Nanobody design against a DUF503 domain-containing protein

The surface covered by the binder comprised a helix and neighbouring beta strands of a DUF503 domain-containing protein from Chloroflexota, and it offered a mix of hydrophobic and charged side chains. All structures and binding changes described here came from computer modelling, and none was measured.

Target sequence: MQVLVFKIKIRLHDSRSLKNKRQFVKSTSTVIQKKFNVSIAEVEDQDLWQLATFGISISGNSSYHLRSQIFNIVKLIEESKENISIIDSYEEILTGF

Starting nanobody (VHH) sequence: QVQLQESGGGLVQPGGSLRLSCAASGSLDGVFDMGWYRQDPGKGRELVALIYFNGSPRYAGSVKGRFTISRDNAKNTVYLEMSSLKPEDTAVYYCNARIFSSSGRLEDFWGQGTQVTVSS

Residues were numbered sequentially along each chain, without an antibody numbering scheme. Each candidate was built on the parent sequence, meaning the best design up to that point, and was compared with it. The starting nanobody had no reliably modelled position on the target.

What S103R did, in the prediction, was leave binding about as it was. Neither serine nor arginine at this CDR3 position gave a dependable complex, so there were no contacts to compare. The swap was not kept.

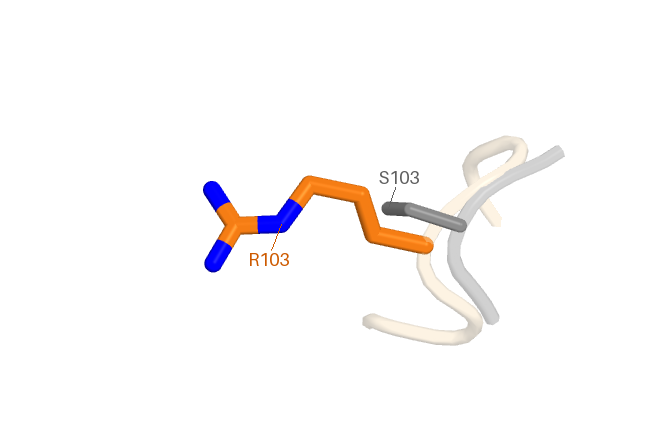
S103R in close-up, with the old side chain gray and the new one orange; target residues, blue in these views, were too distant to be drawn here. Here and below, any dashes link polar atoms that lie close in one sampled model; the text follows the consensus of the predictions, so the two can differ.

The F32H/Y52F candidate was a worse predicted binder than the parent sequence. It put a smaller, more polar ring in CDR1 and removed a hydroxyl from CDR2. With the placement uncertain both before and after, contacts could not explain the decline, and both swaps were dropped.

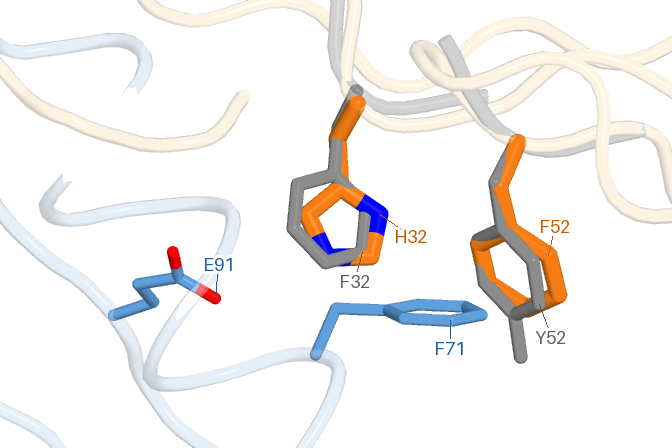
F32H/Y52F near target Phe71 and Glu91, with the old binder superimposed on the new pose.

G30R seemed to help binding in the model. Glycine had offered no side chain at this CDR1 position, whereas arginine formed a salt bridge with target Glu91 and lay against target Arg67, despite their shared positive charge. The nanobody now had a credible docked position, plausibly because the salt bridge anchored the loop and outweighed that repulsion. This candidate became the parent sequence.

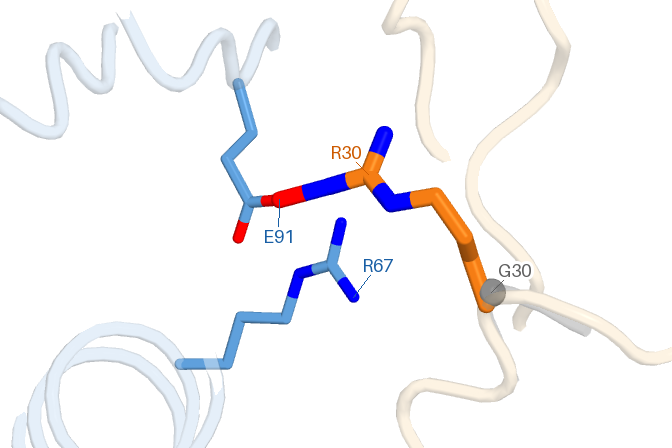
G30R beside target Arg67 and Glu91.

The modelled interaction of F32Y/R105A lost a great deal of strength against the parent sequence. Binder Phe32 had rested on Phe71 and Val74 of the target helix, and Arg105 in CDR3 had formed a salt bridge with target Asp88. The candidate could no longer be placed reliably. A hydroxyl may have suited the hydrophobic patch poorly, and alanine could not pair with a charge, but the two effects were not separable. Neither swap was kept.

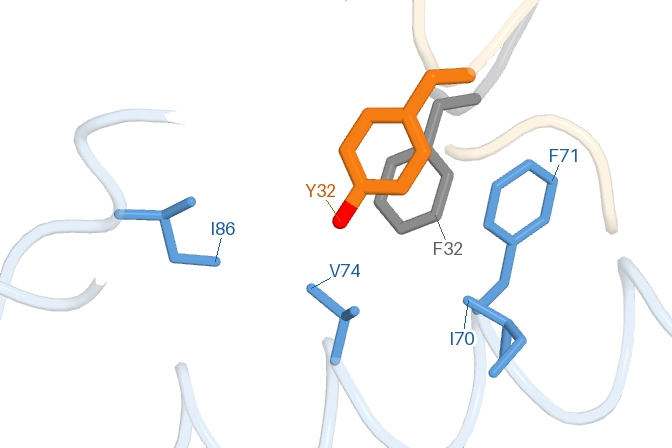
F32Y with target Ile70, Phe71, Val74 and Ile86.

Y52F on its own made the nanobody bind worse in the prediction. Binder Tyr52 had lain against target Lys75 and hydrogen-bonded to target Glu78, while the phenylalanine version had no trustworthy docking. Since only the hydroxyl was removed, that hydrogen bond probably mattered, and the ring alone was not enough. Tyrosine stayed.

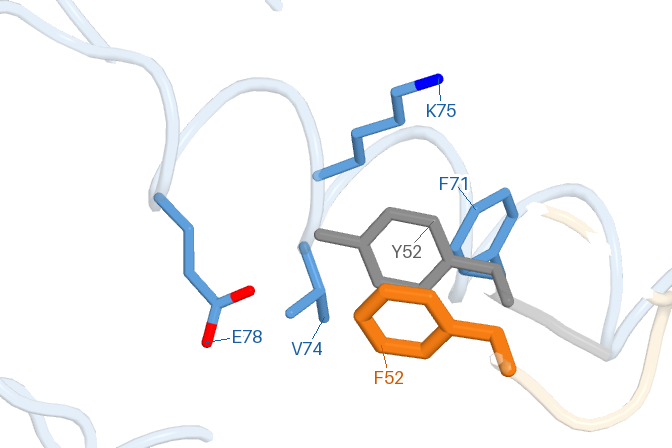
Y52F with target Phe71, Val74, Lys75 and Glu78.

When it came to Y52D/R105I, predicted binding got much worse. The swaps removed the tyrosine that met target Lys75 and Glu78 and the arginine that paired with target Asp88, and the complex became uncertain. Aspartate could have repelled Glu78, and isoleucine had no charge to offer Asp88, so either might have been responsible. The parent sequence was unchanged.

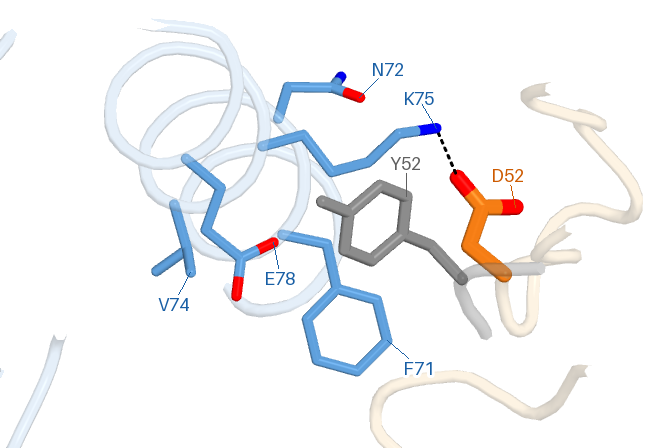
Y52D with target Phe71, Asn72, Val74, Lys75 and Glu78.

What N54D/I99D did was boost predicted binding by a large margin. In CDR2, Asn54 had touched target Phe71 and hydrogen-bonded to target Asn72; Asp54 instead lay against target Lys75 and formed a salt bridge with it. Position 99 in CDR3 made no consistent target contact as either residue. The interface also shifted: binder Arg30 gained packing on target Phe71, Phe32 on Lys75 and Phe53 on Asn72, while binder Arg58 lost its packing on Glu78. The new charge pair was an appealing explanation, but neither swap was tried alone, and Asp99 could have acted through the shape of its loop. Both entered the parent sequence.

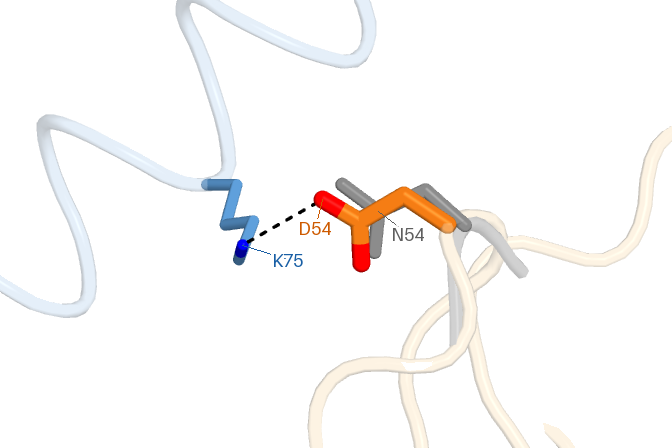
N54D and target Lys75, with the old binder superimposed on the new pose.

On this background, the S103R candidate was about as good a predicted binder as the parent sequence. Ser103 had only grazed target Tyr90, while Arg103 made a hydrogen bond from its backbone to that of target Glu91. Such a bond does not use the arginine's charged group, and it brought no clear gain here. The swap was set aside.

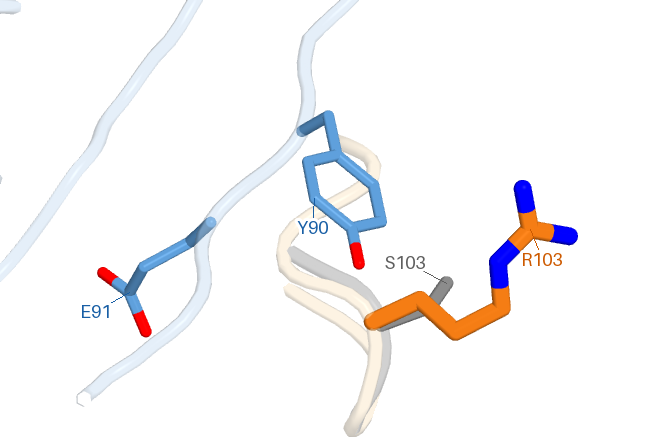
S103R beside target Tyr90 and Glu91.

D29S/S103R seemed binding-neutral in the model. Position 29 in CDR1 had no lasting contact with the target as aspartate or serine, and Arg103 again replaced a glancing touch on target Tyr90 with the backbone bond to Glu91. Removing this acid apparently added nothing, and neither swap was carried forward.

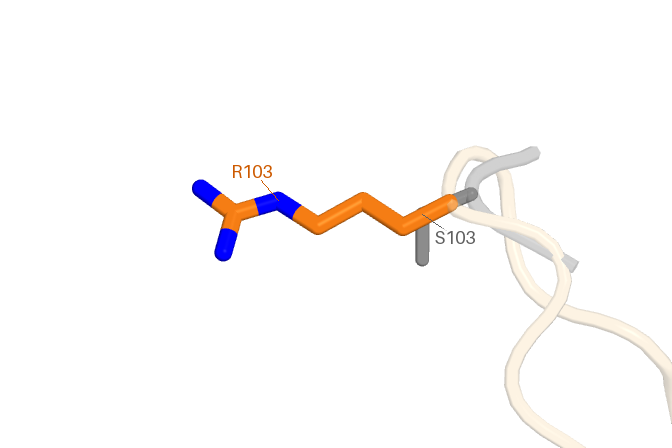
S103R in the D29S/S103R candidate, with no target residue near enough to be drawn.

The predicted interaction of R98E/G104K was far weaker than that of the parent sequence. In CDR3, Arg98 had formed a salt bridge with target Glu78, and Gly104 had skimmed Ser89, Tyr90 and Glu91 on the target strand. No dependable complex remained. The charge reversal would have set two acids face to face, and lysine may have crowded the strand, though their shares were unknown. Both swaps were discarded.

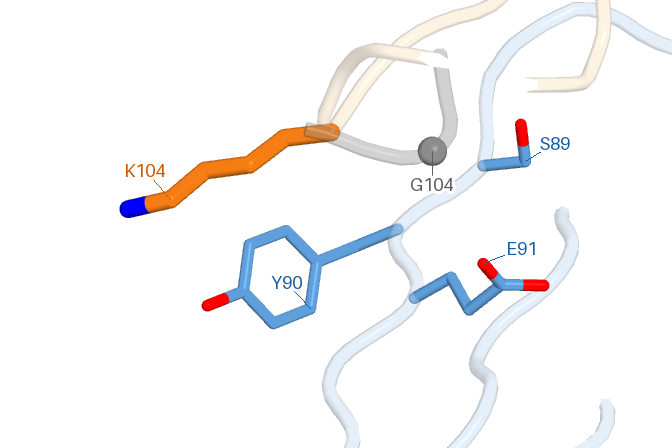
G104K with target Ser89, Tyr90 and Glu91, the candidate overlaid on the earlier design's pose.

Y52R/F100D made the nanobody bind far worse in the model. Binder Tyr52 had engaged target Lys75 and Glu78, and Phe100 in CDR3 had sat against target Phe6 and Phe71. After the swaps, the docking was unresolved. Arginine might have reached Glu78 but would also have neighboured the positive Lys75, and aspartate was a poor chemical match for aromatic rings. Neither could be blamed alone, and neither was kept.

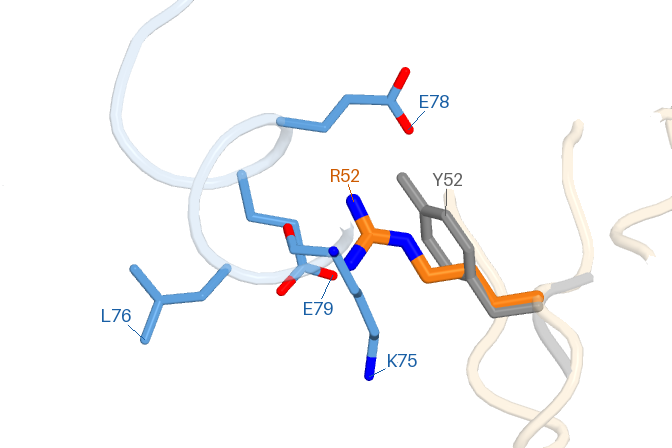
Y52R with target Lys75, Leu76, Glu78 and Glu79, the candidate overlaid on the earlier design's pose.

With F32W/Y52T, computed binding got much worse. Binder Phe32 had covered target Phe71, Val74 and Lys75, with Tyr52 alongside on Lys75 and Glu78, and the candidate lacked a convincing placement. Tryptophan may have been too bulky, or threonine too short to reach Glu78, or both. The original rings stayed.

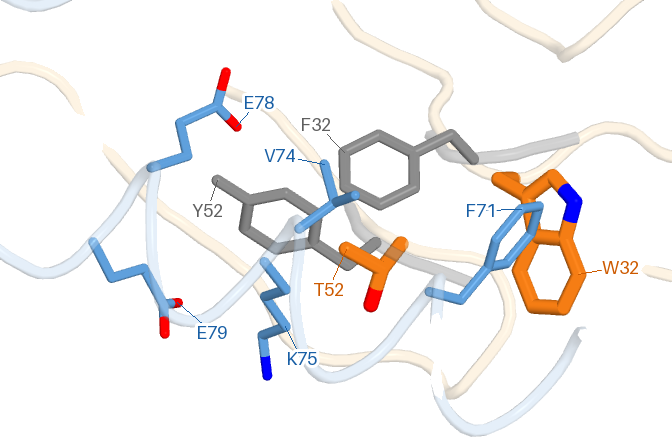
F32W/Y52T with target Phe71, Val74, Lys75, Glu78 and Glu79, the candidate overlaid on the earlier design's pose.

What S103F did was leave predicted binding roughly as it was. Like serine, phenylalanine only brushed target Tyr90, and elsewhere binder Asp54 lost its packing on target Lys75. Position 103 appeared to tolerate very different side chains without offering a pocket to fill. The swap was not adopted.

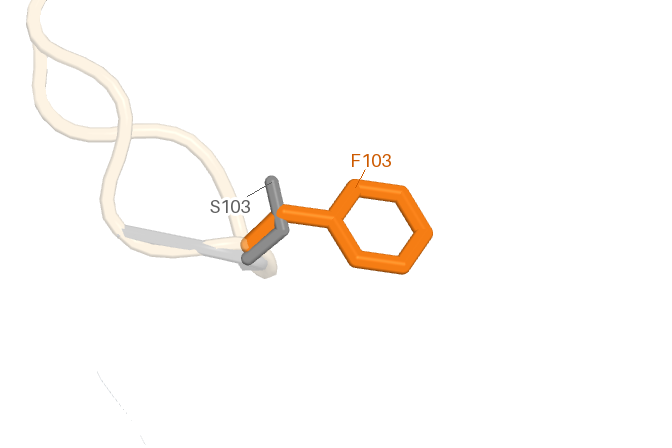
S103F, with no target residue near enough to be drawn.

The R98K candidate was a far worse predicted binder than the parent sequence. Although the positive charge was conserved, the complex in which binder Arg98 had paired with target Glu78 gave way to an unreliable one. Arginine reaches farther than lysine, and its flat guanidinium group can engage both oxygens of a carboxylate, so reach and geometry probably mattered as well as charge. Arg98 was retained.

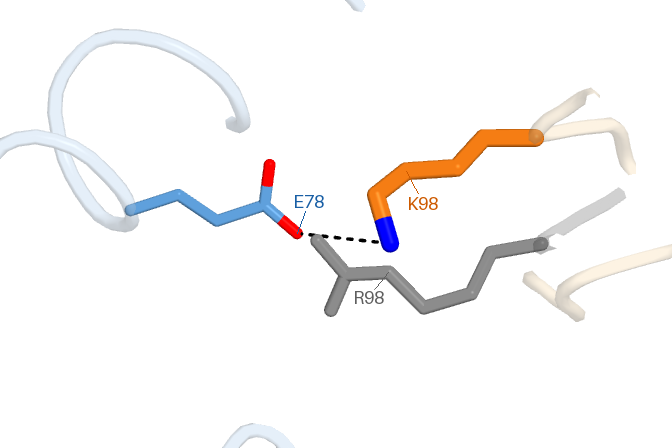
R98K and target Glu78.

F32I/L106F seemed to hurt modelled binding badly. Binder Phe32 had packed against target Phe71, Val74 and Lys75, while Leu106 in CDR3 had rested on target Ile86 and made a backbone hydrogen bond to Ser89. The candidate had no well-defined position on the target. Both swaps were hydrophobic, which suggested that shape mattered at one or both sites. They were dropped.

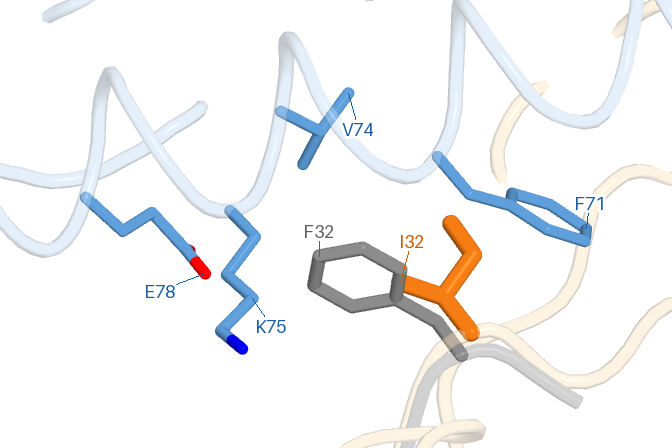
F32I with target Phe71, Val74, Lys75 and Glu78.

The predicted interaction of D33S/S103R gained strength over the parent sequence. Asp33 in CDR1 had sat close to the like-charged target Glu78, whereas Ser33 made no regular target contact. Arg103 now packed against target Tyr90 as well as bonding backbone to backbone with Glu91. Binder Asp54 gained packing on target Phe71, while Arg30 lost its packing there and Phe53 lost its packing on Asn72 and Lys75. Because S103R alone had been neutral on the same parent sequence, relief of repulsion by D33S was the likelier cause, though the swaps may have cooperated. Both were kept.

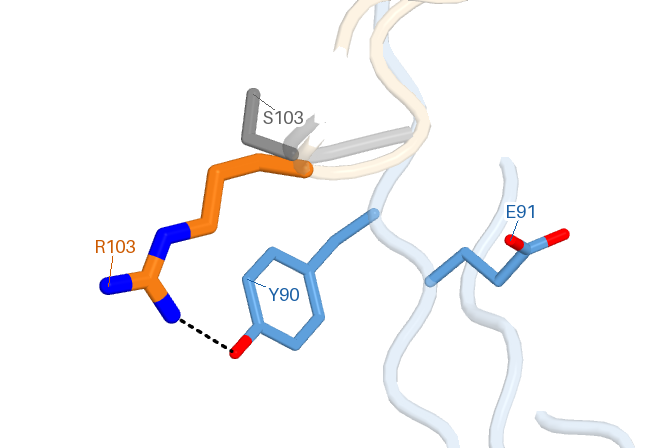
S103R in the D33S/S103R candidate, beside target Tyr90 and Glu91.

The best design overall was therefore G30R/D33S/N54D/I99D/S103R, with a confidently modelled interface and far better predicted binding than the starting nanobody.

Final sequence: QVQLQESGGGLVQPGGSLRLSCAASGSLDRVFSMGWYRQDPGKGRELVALIYFDGSPRYAGSVKGRFTISRDNAKNTVYLEMSSLKPEDTAVYYCNARDFSSRGRLEDFWGQGTQVTVSS

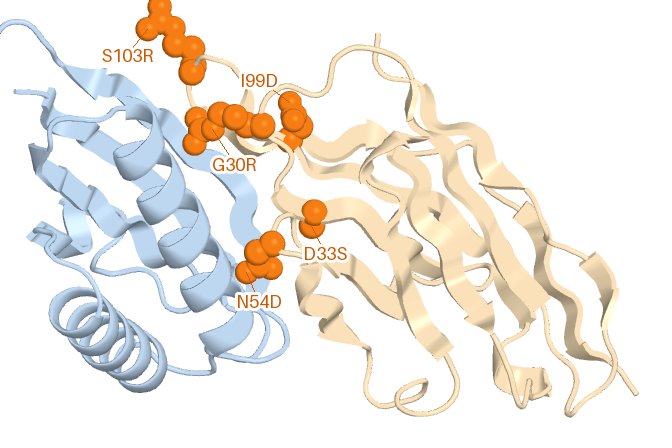
The whole final complex, with the target pale blue, the binder pale orange and side chains differing from the start as orange spheres.

Against this target, the predictions favored hydrophobic packing surrounded by matched charges. Binder Phe32, Phe53 and Phe100 together covered target Phe6, Phe71 and Val74. Target Glu78 was met by Arg98, Arg58 and the hydroxyl of Tyr52, and target Lys75 by Asp54 and a hydrogen bond from Ser56. Along the strand, binder Arg30 paired with Glu91, Arg105 paired with Asp88, Leu106 rested on Ile86, and CDR3 made backbone hydrogen bonds to Ser89 and Glu91. Position 103 was permissive, and position 33 appeared better small and neutral.

The predictions argued against an acid near target Glu78, lysine in place of binder Arg98, and loss of the Tyr52 hydroxyl. They also favored leaving binder Phe32, Phe100, Gly104, Arg105 and Leu106 alone, although that evidence came only from paired swaps.